Student: The target is a DUF1579 domain-containing protein from Actinomycetes, possibly just one domain of it: MDDQLRHLNALVGEWETDGAHPLLPGEDIRGRATFEWLDGERFLIQRAHYDHPAIPDAVAVIGVTDGRLAMHYFDSRGVHRVYEVSAGPGKWEFRREDPDLAQQFTGTFSDDGTTLTTRGRMSRNGEDWEDDLTLTYRRTAV

The starting design is a 90-residue minibinder: GKFSEGMTDEEVREKLRKEAKALFVQFLMQDGSDEARERAARQVAKLLAAAGLEKLDEALEVAEEVAKKRGKEDELALYKEYLAKVLAAQ

Here is the predicted structure of the unmutated complex.
């Protein structure tokens, strides 16, 4: 088993989310997410729903493709994105380089694994980075 | 229409403004390709088809408010350009 793939186990389960975006100042972005392994435990399936109309619902498939750990992301706008993923003890990152919109998301788990805090960054020119979506995930099934 | 069914004028206005804001923010967060911008603009056209084309000015007022507050005036200009293109094609 790939060590990075094994570290994705920390994501498995059901989560309530709370977040913010710089384009929506003062507006709370509530939602929920689930992560579950597809049978065979080679691909982790993420489903995300947000109670804010500006933030699209999404599905992602995370696993090894072409020798790399990757996330294939799809949302309710019809957008498809592919991110490179790295995972380690208590840490997770996914990123994509794109001439029109580069993105990086980093996350850290609390010591007991019940809270995950993620911070997104984006750039439209690869040089000037600004804040993107920030989320706190809290496990709902303890 | 169905967009306003069973609603007061104030409720219709608040619904329109909420949805228009969400669509402009989505435009600001999408990829910068021509296809992505057109796709986002078609969602605005879909809102206007449901709410009435006469609501265009108020939808743009909402986008202008967001753009001024967040320093996105250049993006607002693009938004208007793509929306005009999409509406003309209907």
């Amino acid at each position: 088993m790939d060590d990075q793939l094994r570290h994705l186990n920390a994501l498995v389960g059901e989560w309530e989310t709370d977040g913010a975006h710089p384009l929506l100042p003062g507006e709370d972005i509530r939602g929920r997410a689930t992560f579950e392994w597809l049978d065979g435990e080679r691909f982790l399936i993420q489903r995300a729903h947000y109670d804010h109309p500006a933030i699209p619902d999404a599905v992602a498939v995370i696993g090894v493709t072409d020798g790399r750990l990757a996330m294939h992301y799809f949302d309710s706008r019809g957008v498809h994105r592919v991110y490179e993923v790295s995972a380690g003890p208590g840490k997770w990152e996914f990123r994509r380089e794109d001439p029109d919109l580069a993105q990086q998301f980093t996350g850290t788990f609390s010591d007991d694994g019940t809270t995950l805090t993620t911070r997104g960054r984006m750039s439209r020119n690869g040089e000037d980075w600004e804040d993107d979506l920030t989320l706190t995930y809290r496990r709902t099934a303890v | 229409g169905k967009f306003s069914e069973g609603m007061t004028d104030e409720e219709v206005r608040e619904k329109l403004r909420k949805e228009a804001k969400a669509l402009f923010v989505q435009f600001l967060m999408q990829d910068g390709s021509d296809e992505a911008r057109e796709r986002a603009a078609r969602q605005v056209a879909k809102l206007l088809a449901a709410a009435g084309l006469e609501k265009l000015d108020e939808a743009l007022e909402v986008a202008e408010e967001v753009a001024k507050k967040r320093g996105k005036e250049d993006e607002l200009a693009l938004y208007k350009e793509y929306l005009a293109k999409v509406l003309a094609a209907q």

Where do they meet?

Tutor: Mostly on target loops, which carry the nonpolar L23, L24, P53, A54 and I55 and the charged E27, D100 and R124. The target's R81 and R96 sit on strands. The binder mainly uses its first helix and the following loop. Every structure and binding outcome here is computed, not measured.

Student: What does M to F at position 29 do?

Tutor: Predicted binding is weaker. In the first helix, M29 rests against the target's H21 and I55. With F, no reliable pose emerges, perhaps because a rigid ring cannot fit where a flexible chain does.

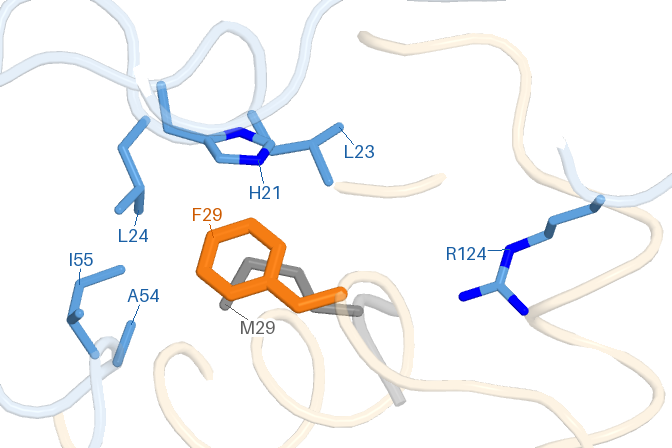
M to F at position 29 near target H21 and I55, with the old side chain gray, the new one orange and target residues blue. Only one of the repeated predictions is pictured each time, with dashes for its possible hydrogen bonds; the text goes by what most predictions agree on, which may be fewer bonds.

Student: And Q to N at position 26, in the same helix?

Tutor: Computed binding holds about level. Q26 hydrogen bonds to the backbone of target P53 and lies against A54. The shorter N bonds to A54's backbone and touches R77, apparently a fair trade. The starting design remains the parent sequence, the one each new variant builds on.

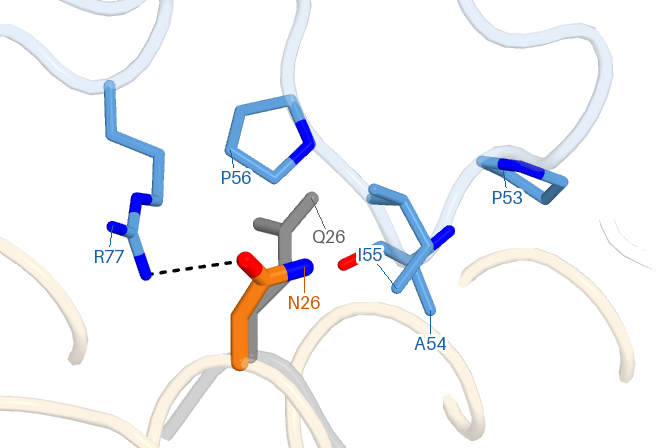
Q to N at position 26, with target P53, A54 and R77.

Student: What about K to N at position 21 with Q to Y at position 26?

Tutor: That variant is predicted to bind far worse, and its placement is uncertain. N lacks the charge for K21's salt bridge to target E27, and Y replaces a hydrogen-bonding amide with a bulky ring. Either could be responsible.

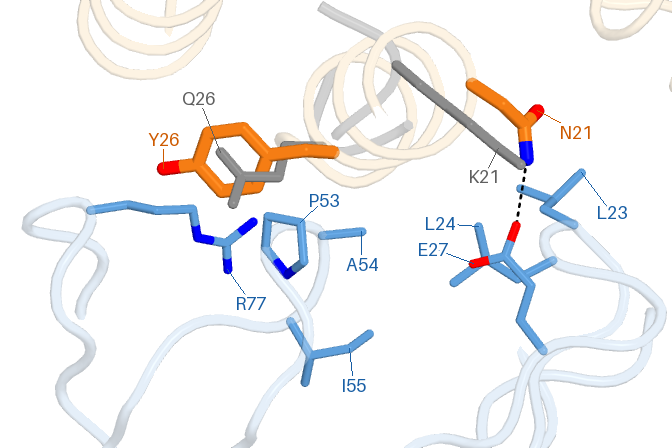
K to N at position 21 and Q to Y at position 26, with target E27, P53 and A54.

Student: V to G at position 25?

Tutor: Predicted binding is much weaker, with no dependable pose. V25 nestles among the target's L23, L24 and A54. Glycine removes that nonpolar contact and may also loosen the first helix.

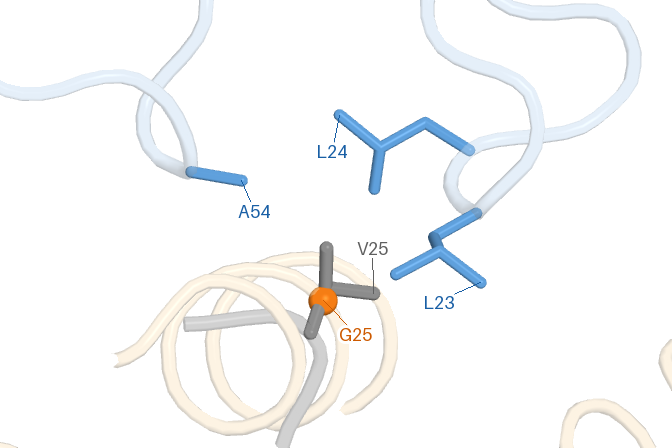
V to G at position 25, with target L23, L24 and A54.

Student: How about V to M at position 25 with L to S at position 28?

Tutor: Computed binding goes down sharply, and the binder finds no clear seat. M may crowd the space V25 fills, while the small, polar S gives up the leucine that leans on target L23. Their effects cannot be separated.

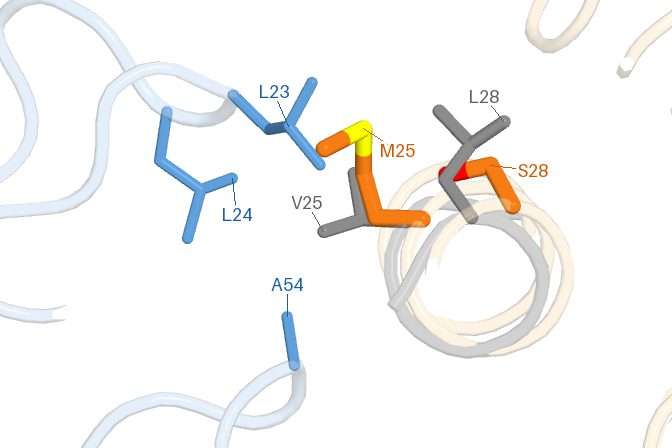
V to M at position 25 and L to S at position 28, laid onto the earlier design's pose beside target L23, L24 and A54.

Student: S to H at position 33, in the loop?

Tutor: Predicted binding is essentially unchanged. Both residues only graze target D100, so this side chain seems to matter little.

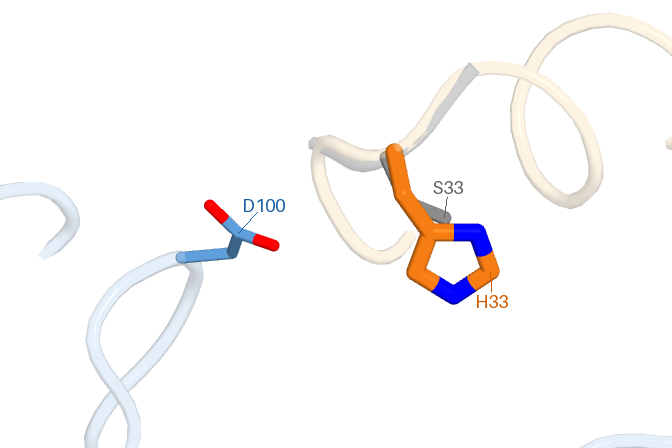
S to H at position 33, with target D100.

Student: V to Y at position 66, in the third helix?

Tutor: This variant is predicted to bind better and becomes the parent sequence. V66 has no lasting target contact, whereas the longer Y hydrogen bonds to the backbone of target L23, which probably explains the gain. Meanwhile, binder R70 loses touch with L23, and binder D31 gives up its salt bridges to target R81 and R96, settling against the similarly charged D100.

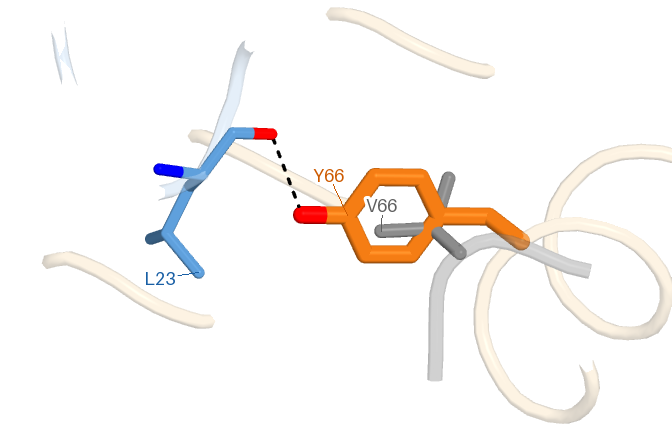
V to Y at position 66, with target L23.

Student: Then D to V at position 31 with Y to V at position 66?

Tutor: Predicted binding is far weaker. V31 touches target R124 instead of D100, and the bond from position 66 to L23 disappears. Binder M29 also shifts from target L23 to I55. Undoing the tyrosine likely hurts, but the loop swap's share is unclear.

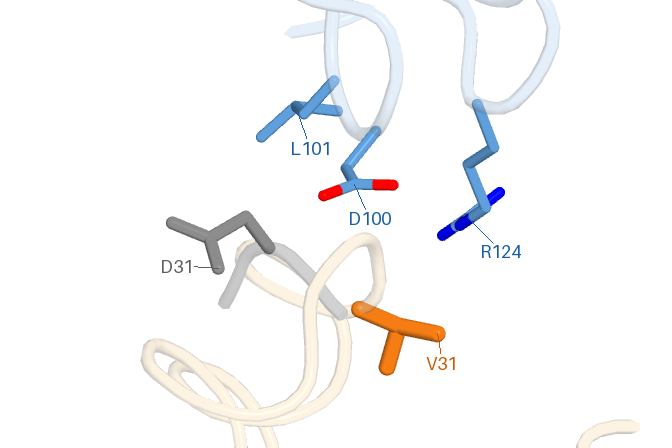
D to V at position 31, with target D100, L101 and R124.

Student: G to R at position 32, in the loop?

Tutor: Computed binding hardly moves, so the parent sequence keeps G. Glycine just brushes target D100. Arginine lies against target R124, where repulsion between positive charges may offset the added contact.

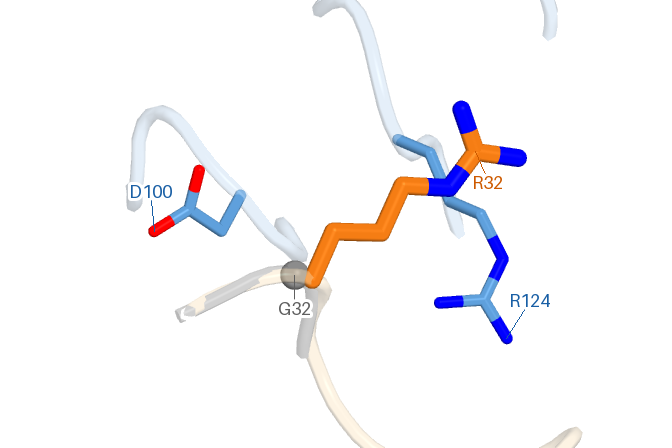
G to R at position 32, with target D100 and R124.

Student: R to Q at position 42, in the second helix?

Tutor: It is predicted to bind about equally well. Neither side chain keeps a contact with the target.

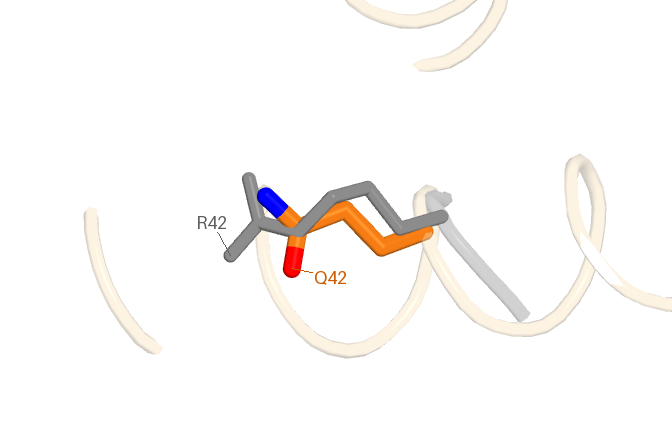
R to Q at position 42, with no target residue close enough to draw.

Student: What about D to E at position 31 with R to Q at position 70?

Tutor: Computed binding goes up, and both swaps join the parent sequence. Where D31 sits against target D100, the longer E reaches R81 and R96 to form salt bridges. It also touches D100 and L101, though it lies near the negative D98. In the third helix, Q70 rests on target P25 just as R did. The bridges are a plausible cause, but neither swap is tested alone.

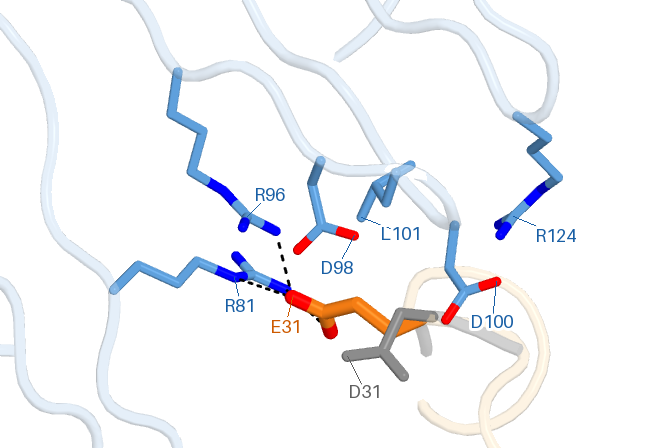
D to E at position 31, with target R81, R96, D98, D100 and L101.

Student: And E to Q at position 31?

Tutor: Predicted binding is much weaker. Q is nearly the same shape but neutral, and it loses the bridges to target R81 and R96, keeping only contact with D100. That suggests the negative charge is what counts.

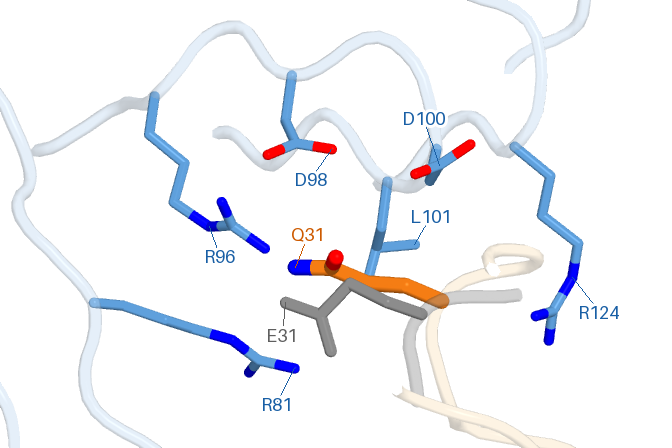
E to Q at position 31, with target R81, R96 and D100.

Student: Y to W at position 66?

Tutor: The variant is predicted to bind worse. W only skims the target's L23, L24, P25 and E27, without tyrosine's hydrogen bond to L23. A large ring alone seems insufficient.

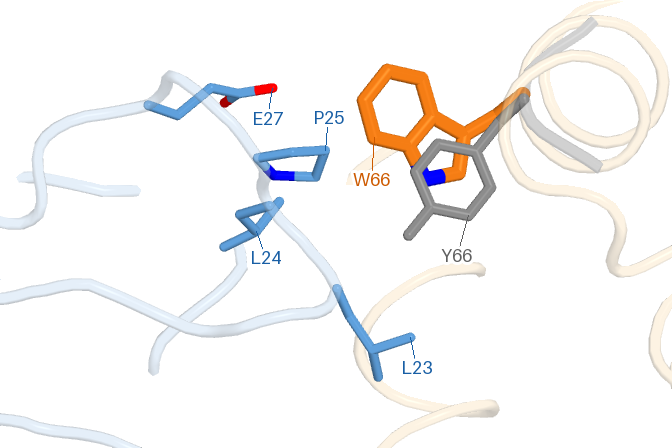
Y to W at position 66, with target L23, L24, P25 and E27.

Student: Q to F at position 26 with Q to V at position 70?

Tutor: Computed binding goes down steeply, leaving no trustworthy pose. In the parent sequence, Q26 bonds to the backbone of target P53 and A54, which an F side chain cannot do. V might also disturb Q70's contact with target P25, so the cause stays open.

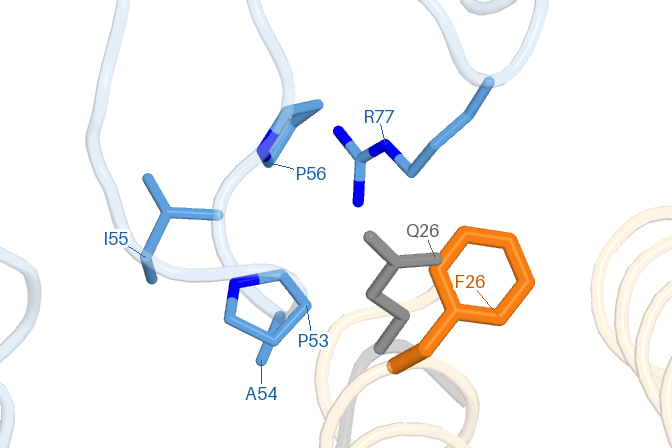
Q to F at position 26, with target P53, A54 and R77.

Student: Q to I at position 26, alone?

Tutor: It is predicted to bind far worse. I still touches target A54, but loses the backbone hydrogen bonds and the contact with R77. Since N is tolerated earlier, the position appears to need an amide's hydrogen bonding.

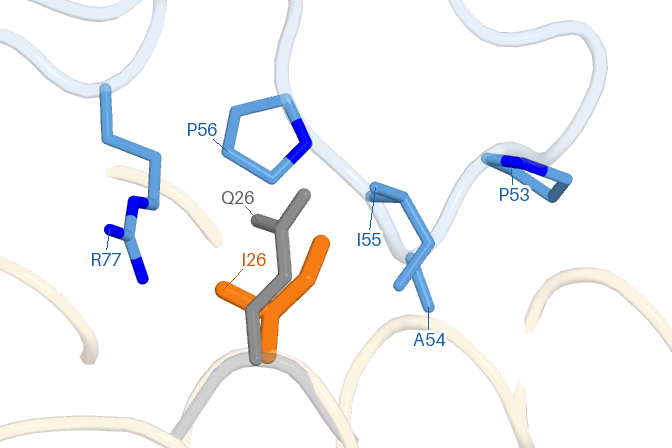
Q to I at position 26, with target P53, A54 and R77.

Student: Y to E at position 66?

Tutor: Predicted binding is far weaker. E scarcely reaches target L23, and its carboxylate cannot donate a hydrogen bond as tyrosine's hydroxyl can. Binder Q70 picks up a bond to L23's backbone, apparently without making up the loss.

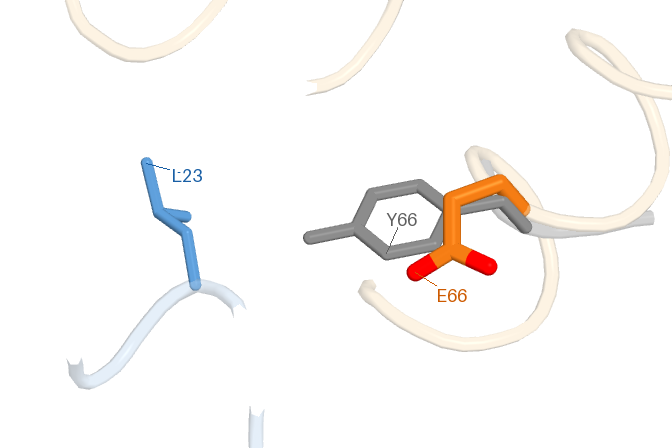
Y to E at position 66, with target L23.

Student: What does G to R at position 32 do in the current parent sequence?

Tutor: Predicted binding is stronger, and the swap is kept. G32 makes only glancing contact with target D100 and R124. R lies against R124 as before, despite their like charges, but now the binder's backbone at positions 32 and 33 hydrogen bonds to D100. The parent sequence has gained E31 and Q70 since the earlier attempt, and E31 may position the loop for those bonds.

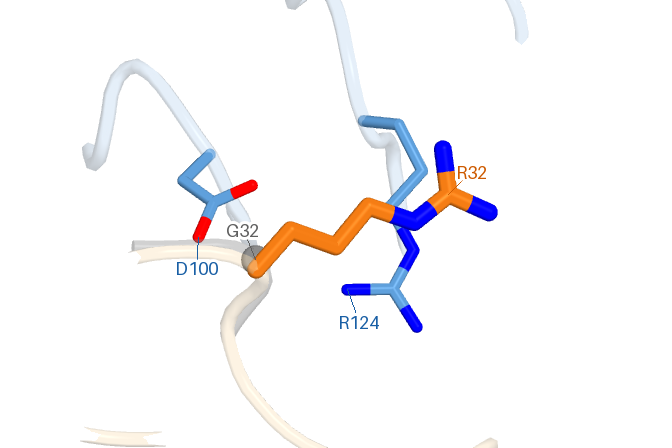
G to R at position 32, with target D100 and R124.

Student: Which design comes out best overall?

Tutor: That last variant, carrying E31, R32, Y66 and Q70. It is predicted to bind far better than the starting design, and its interface is modelled with confidence.

Its sequence is: GKFSEGMTDEEVREKLRKEAKALFVQFLMQERSDEARERAARQVAKLLAAAGLEKLDEALEVAEEYAKKQGKEDELALYKEYLAKVLAAQ

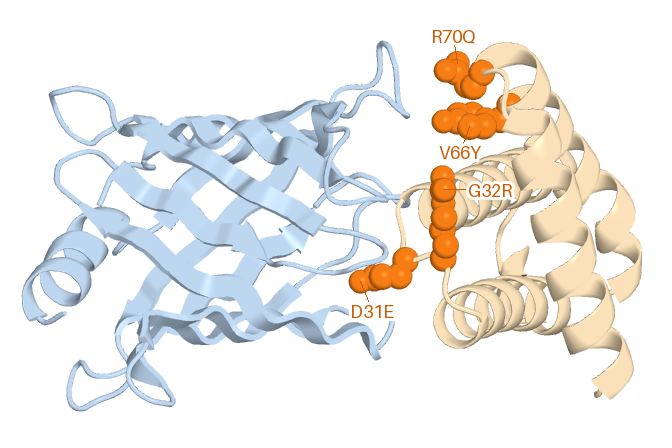
The final complex, with the target pale blue, the binder pale orange and side chains that differ from the start as orange spheres.

Student: So what does this target want from a binder?

Tutor: The predictions favor nonpolar V25, L28 and M29 on the first helix, covering the target's L23, L24, A54 and I55, with an amide at position 26 for the backbone around P53 and A54. K21 pairs with target E27, though its contribution is never isolated.

In the binder's loop, they favor glutamate at position 31 to reach target R81 and R96. With that in place, they also favor arginine at position 32, where the backbone bonds to target D100. On the third helix, tyrosine at position 66 suits the backbone of target L23.

They weigh against glycine at binder position 25, nonpolar side chains at 26, phenylalanine at 29, a neutral residue at 31, and replacements for tyrosine that lose its hydrogen bond at 66.